# Recognition of a mercuric transport protein by a nanobody

The target was the periplasmic component of a mercuric transport protein from Bacteroidota, or possibly one domain of it.

Target sequence: MKFRTLVLLATLFLGTLNLLAQGKTEKFKVYGNCGMCENRIEKAAKSIDGVSMADWDKSTEMLEVSFNSGKTNVDAIQRAIVKVGHDTKKYKADDKTYEGLPGCCKYERPEE

Starting nanobody: QVQLVESGGGLVQAGGSLRLSCAASRSISRIRVMGWYRQAPGKQRELVADILSDGDAGYADSVKGRFTIARDNAKNTAYLQMNSLKPEDTAVYYCNAYIWSRGPIELWGQGTQVTVSS

The site centered on a lysine-rich target loop running from Thr88 to Asp94. It also included helical residues Asp75, Arg79 and Asp95, strand residue Lys24, and the tail from Pro110 to Glu112. Numbering is sequential along each chain and follows no antibody scheme.

Every structure and effect described here came from computational prediction, not measurement. Each variant carried one binder substitution and was compared with the running best, initially the starting nanobody.

## Arg32→Leu

With Arg32→Leu on the binder, predicted affinity fell sharply relative to the running best. In CDR1, Arg32 had made a hydrogen bond to the backbone of target Lys89. The variant could not be placed reliably on the target, so its contacts were unknown. Leucine lacks both charge and a side-chain hydrogen-bond donor, and either might have mattered.

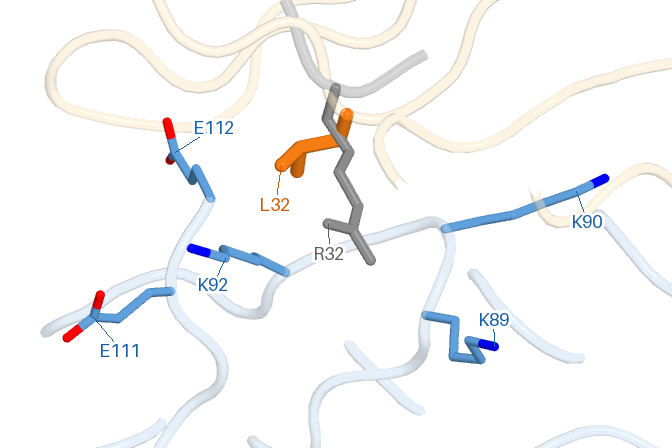
Binder Arg32→Leu with target Lys89, Lys90, Lys92, Glu111 and Glu112, showing the old side chain in gray, the new one in orange and target residues in blue. These views use one predicted model apiece and draw its polar contacts as dashes; the text goes by what most predictions agree on, which may be fewer bonds.

## Glu106→Lys

Per the model, Glu106→Lys probably impaired recognition of the target. Glu106, in CDR3, had formed a salt bridge with target Arg79, whereas lysine found no lasting partner. The binder's framework also suffered: Tyr37 lost its hydrogen bonds to target Asp75 and Arg79, and Leu47 no longer rested against Asp75. Placing a positive charge near the arginine plausibly loosened this whole patch.

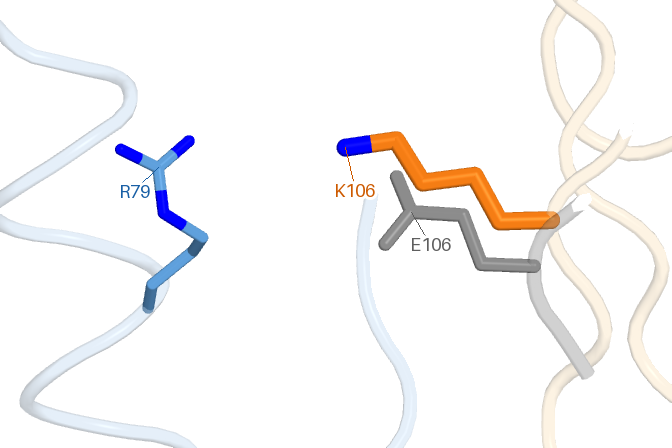
Binder Glu106→Lys with target Arg79.

## Glu106→Tyr

The Glu106→Tyr variant was predicted to lose affinity. The ring settled against target Tyr91, but the salt bridge to Arg79 was gone. So were the contacts of binder Tyr37, Leu47 and Trp100 with target Arg79, Asp75 and Glu111, respectively. Aromatic packing apparently could not replace what glutamate had supplied, and Glu106 stayed.

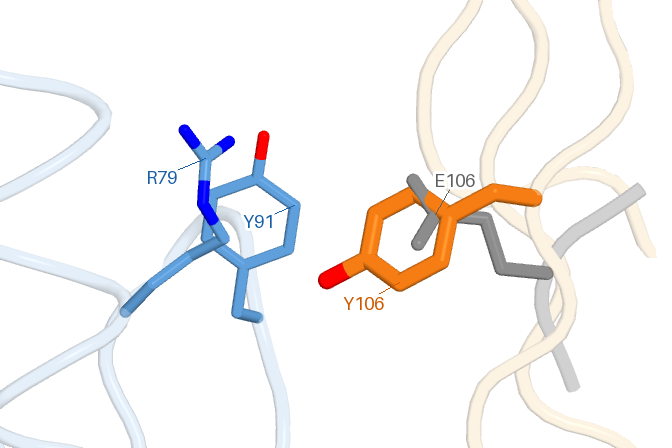
Binder Glu106→Tyr with target Arg79 and Tyr91.

## Tyr98→Gly

Tyr98→Gly lowered computed affinity by a large margin. This CDR3 tyrosine had lain against target Tyr91 and hydrogen-bonded to the backbone of Lys92. With glycine, the model found no dependable binding arrangement. Removing the entire side chain may have left a cavity and made the base of CDR3 more flexible.

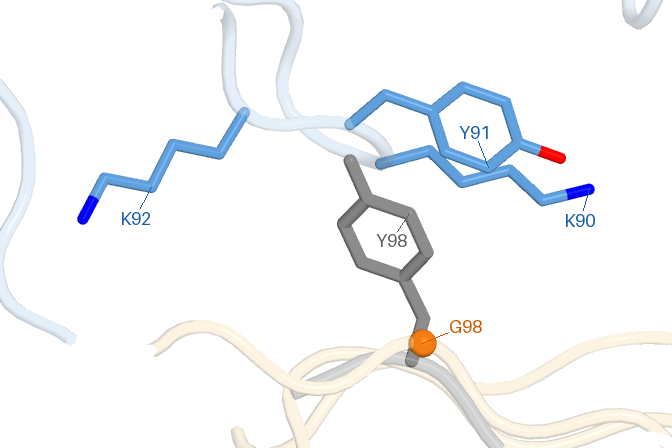
Binder Tyr98→Gly with target Lys90, Tyr91 and Lys92.

## Arg32→Lys

According to the model, Arg32→Lys probably enhanced recognition, and this variant became the running best. The hydrogen bond to the backbone of target Lys89 gave way to glancing contacts with Lys89, Lys90, Glu111 and Glu112, which did not by themselves explain the gain. Together with the leucine result, this suggested that a positive charge near the target's acidic tail mattered more than the original bond.

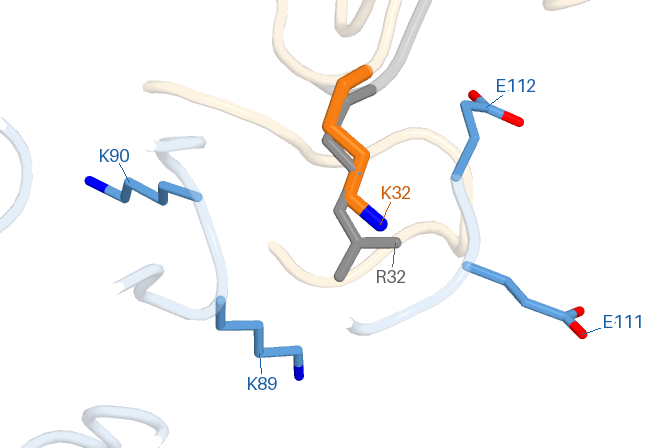
Binder Arg32→Lys with target Lys89, Lys90, Glu111 and Glu112.

## Gly103→Ser

The Gly103→Ser variant gained predicted affinity and was carried forward with Lys32. Glycine, in CDR3, had only grazed target Asp94, while serine formed a hydrogen bond to it. The neighboring binder residue Pro104 also came to rest on target Lys92 and Ala93. A hydroxyl suits an aspartate partner, and the new bond may have seated this stretch of CDR3 more closely.

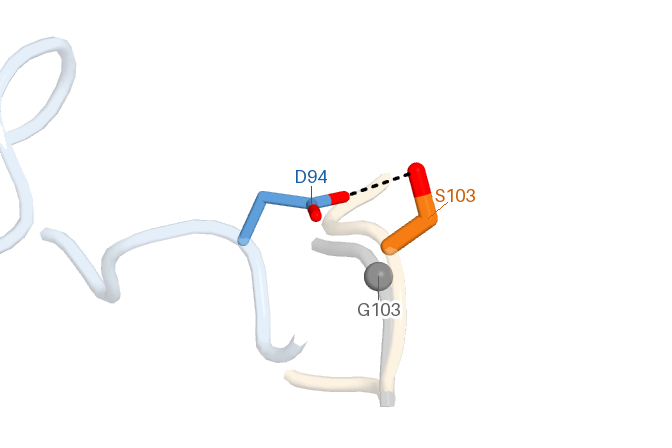
Binder Gly103→Ser with target Asp94.

## Asp50→Ile

With Asp50→Ile, modelled affinity dropped far below that of the running best. Asp50, in CDR2, had formed a salt bridge with target Lys90, and no trustworthy complex emerged for the variant. Isoleucine probably left the lysine's charge without a partner inside the interface.

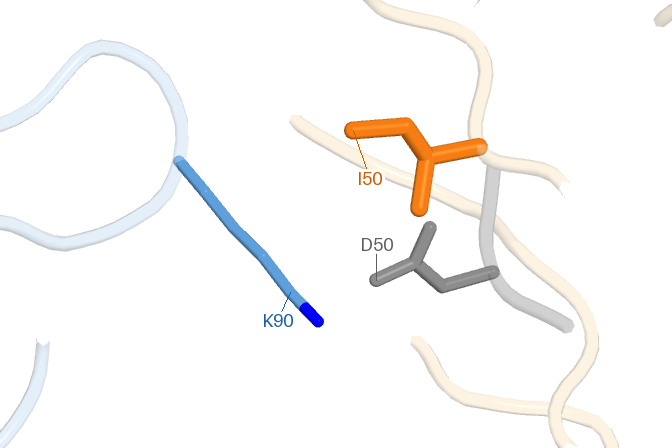
Binder Asp50→Ile with target Lys90.

## Asp54→Tyr

In the model, Asp54→Tyr severely impaired recognition. This CDR2 aspartate had merely brushed target Lys89, yet its replacement left the binding arrangement uncertain. So light a contact did not account for the loss. The aspartate may have shaped the CDR2 turn or attracted the lysine from a distance, or the ring may have been too bulky.

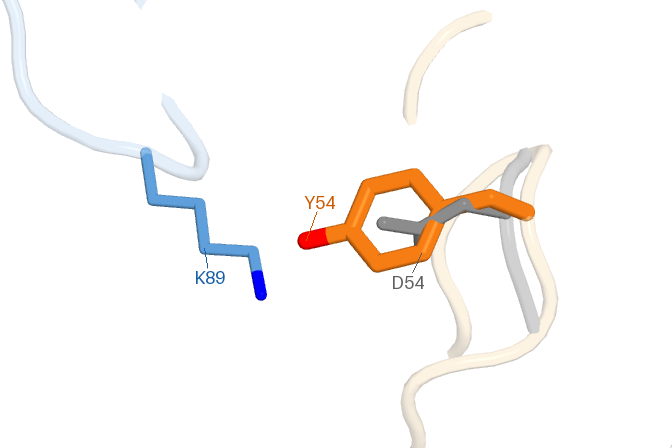
Binder Asp54→Tyr with target Lys89, the variant laid onto the earlier design's pose.

## Asp50→Trp

The Asp50→Trp variant lost computed affinity, though less than the isoleucine variant had. Tryptophan lay against target Lys90 in place of the salt bridge. An aromatic face can accommodate a lysine, which might explain the milder loss, but both results pointed to a preference for negative charge. Asp50 was retained.

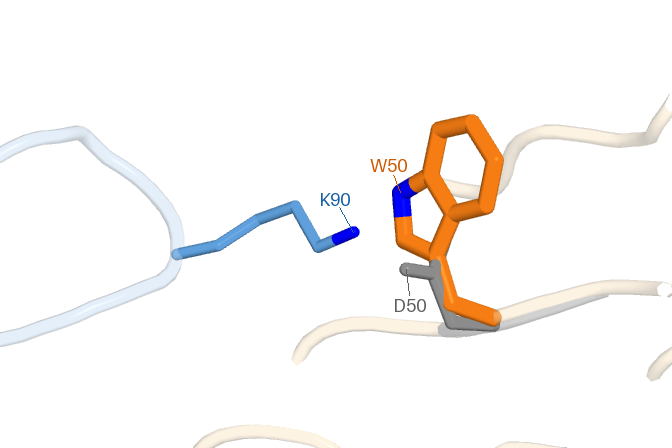
Binder Asp50→Trp with target Lys90.

## Ser103→His

With Ser103→His, predicted affinity roughly matched the running best. Histidine preserved the hydrogen bond to target Asp94, suggesting that the ability to donate this bond counted for more than side-chain size. Serine remained in the design.

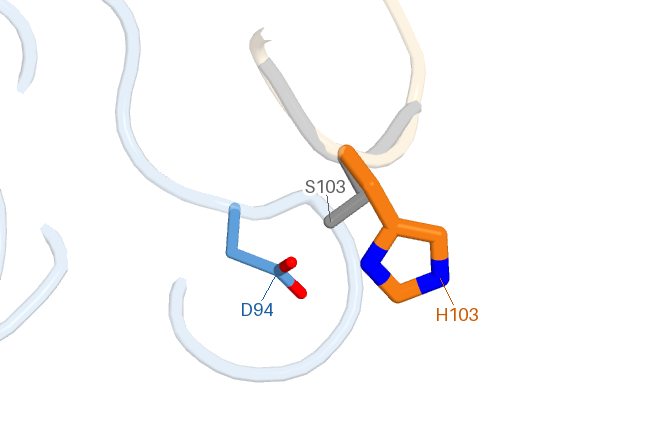
Binder Ser103→His with target Asp94.

## Ser101→Asp

Per the model, Ser101→Asp probably left recognition intact. Both residues bonded to target Lys92 through their own backbone in CDR3, an interaction that needs no particular side chain. The added negative charge brought no evident benefit and was not adopted.

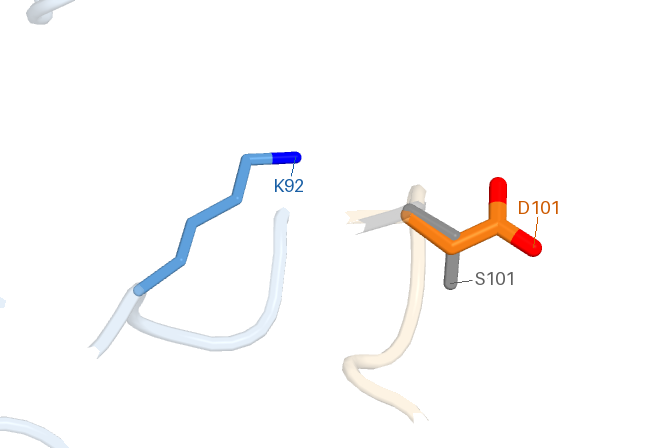
Binder Ser101→Asp with target Lys92.

## Pro104→Asn

The Pro104→Asn variant was expected to lose affinity. Proline had packed along target Lys92, Ala93 and Asp94. Asparagine kept only the Lys92 contact, adding a hydrogen bond to that residue's backbone. Binder Ser103 lost its bond to target Asp94, and binder Asp50 ended up near the like charge of target Asp75. The rigid proline ring had probably held CDR3 in register.

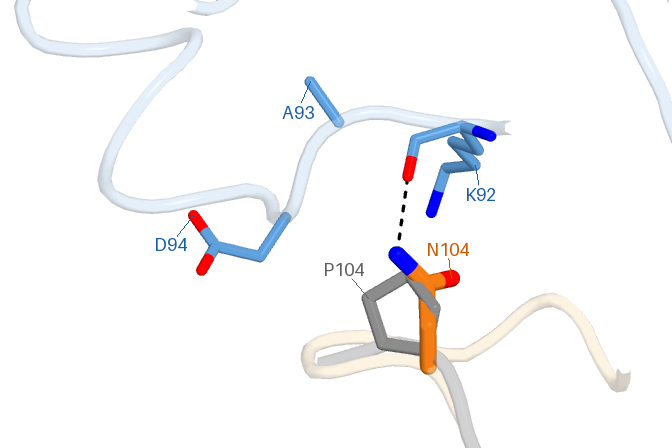
Binder Pro104→Asn with target Lys92, Ala93 and Asp94.

## Tyr98→Leu

Tyr98→Leu raised predicted affinity and joined Lys32 and Ser103 in the running best. Leucine gave up the hydrogen bond to the backbone of target Lys92 but packed against Lys90 as well as Tyr91. Binder Tyr37 gained a hydrogen bond to target Lys90, while binder Arg30 lost contact with target Glu112. Read alongside the glycine result, this implied that the position needed hydrophobic bulk, with leucine perhaps fitting the space better than tyrosine.

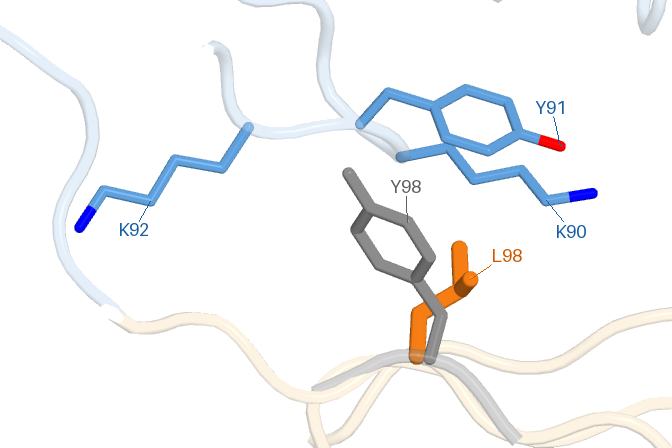
Binder Tyr98→Leu with target Lys90, Tyr91 and Lys92.

## Glu106→Asp

By the model's estimate, Glu106→Asp greatly impaired recognition. Aspartate still formed the salt bridge with target Arg79, so the contacts offered no explanation. Being one methylene shorter, it may have reached the arginine only at some cost in geometry. Charge alone was apparently insufficient, and glutamate was kept.

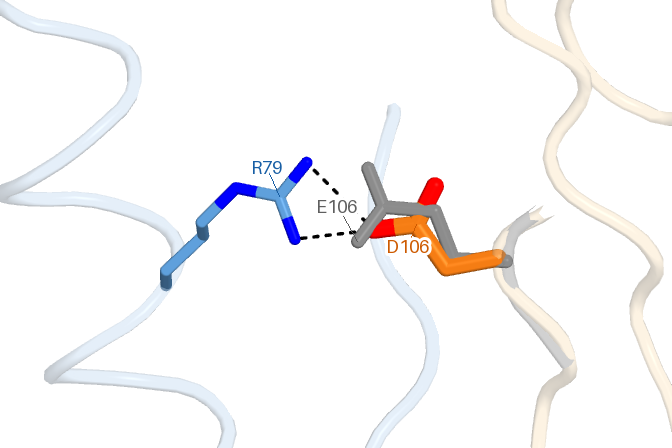
Binder Glu106→Asp with target Arg79.

## Arg102→Pro

The Arg102→Pro variant lost modelled affinity. In CDR3, Arg102 had rested against target Asp95, and their backbones had shared a hydrogen bond. Proline made only faint contact with target Lys92 and Asp95. It lacks a backbone NH and restricts loop shape, and either feature, or the loss of the long cationic side chain, could have been responsible.

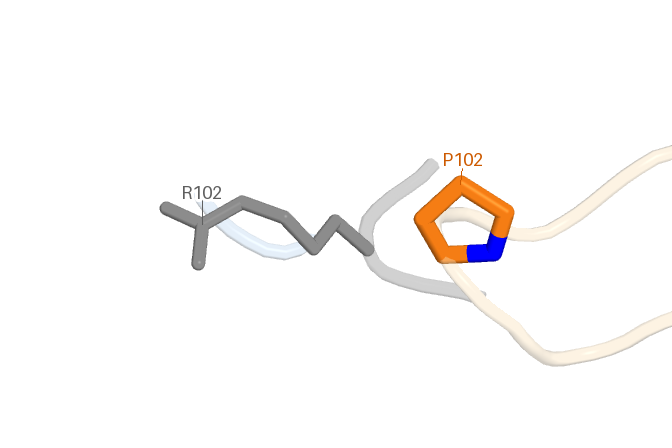
Binder Arg102→Pro, with the old binder laid onto the new pose and no target residue close enough to be drawn.

## Ser101→Ala

With Ser101→Ala, computed affinity stayed about level with the running best. The binder's backbone hydrogen bond to target Lys92 persisted, as it had with aspartate, so the serine hydroxyl appeared dispensable. The substitution was not carried forward.

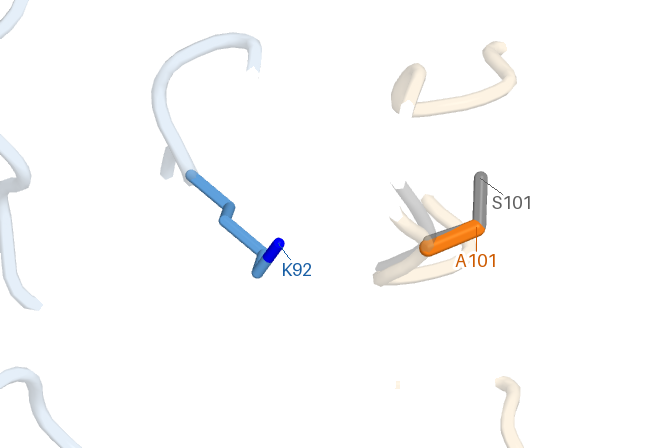
Binder Ser101→Ala with target Lys92.

## The resulting design

The best design overall was Arg32→Lys + Tyr98→Leu + Gly103→Ser. Its predicted binding was far better than that of the starting nanobody, and its interface was modelled with confidence. In this complex, binder Lys32 made a hydrogen bond to the backbone of target Glu111.

Final nanobody: QVQLVESGGGLVQAGGSLRLSCAASRSISRIKVMGWYRQAPGKQRELVADILSDGDAGYADSVKGRFTIARDNAKNTAYLQMNSLKPEDTAVYYCNALIWSRSPIELWGQGTQVTVSS

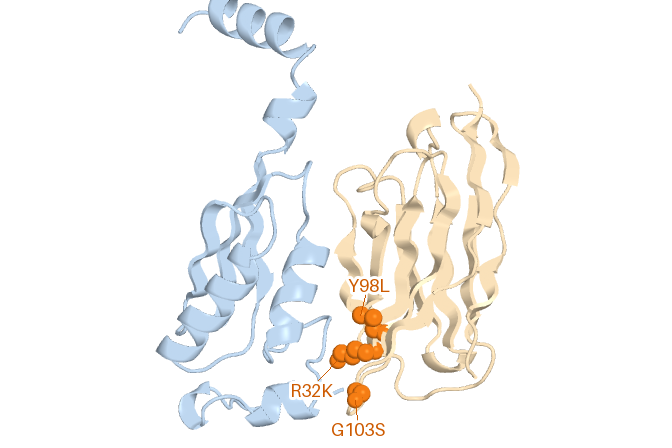
The whole final complex, with the target in pale blue, the binder in pale orange and the side chains that differ from the start as orange spheres.

## What the target asks of a binder

The predictions favored acidic binder residues opposite the target's basic ones: aspartate at 50 for Lys90, aspartate at 54 near Lys89, and glutamate specifically at 106 for Arg79. They preferred lysine at binder position 32, near the acidic tail. In CDR3 they favored leucine at 98 against target Lys90 and Tyr91, a hydrogen-bond donor at 103 for Asp94, and proline at 104 along Lys92 to Asp94. Position 101 worked through its backbone and accepted serine, aspartate or alanine.

Other binder residues contributed to the modelled interface but were never varied, so their preferences remained unknown. Trp100 spanned the target's loop and tail, and Tyr37 bonded to target Asp75, Arg79, Lys90 and Tyr91. Val33 and Leu52 packed on target Lys90 and Lys89, while Asp56 and Asp61 paired with target Lys89 and Lys24, respectively.

The predictions argued against replacing the binder's acids at 50 and 54 with hydrophobic or aromatic residues, and against reversing, neutralizing or shortening Glu106. They also disfavored leucine at 32, glycine at 98, proline at 102 and asparagine at 104.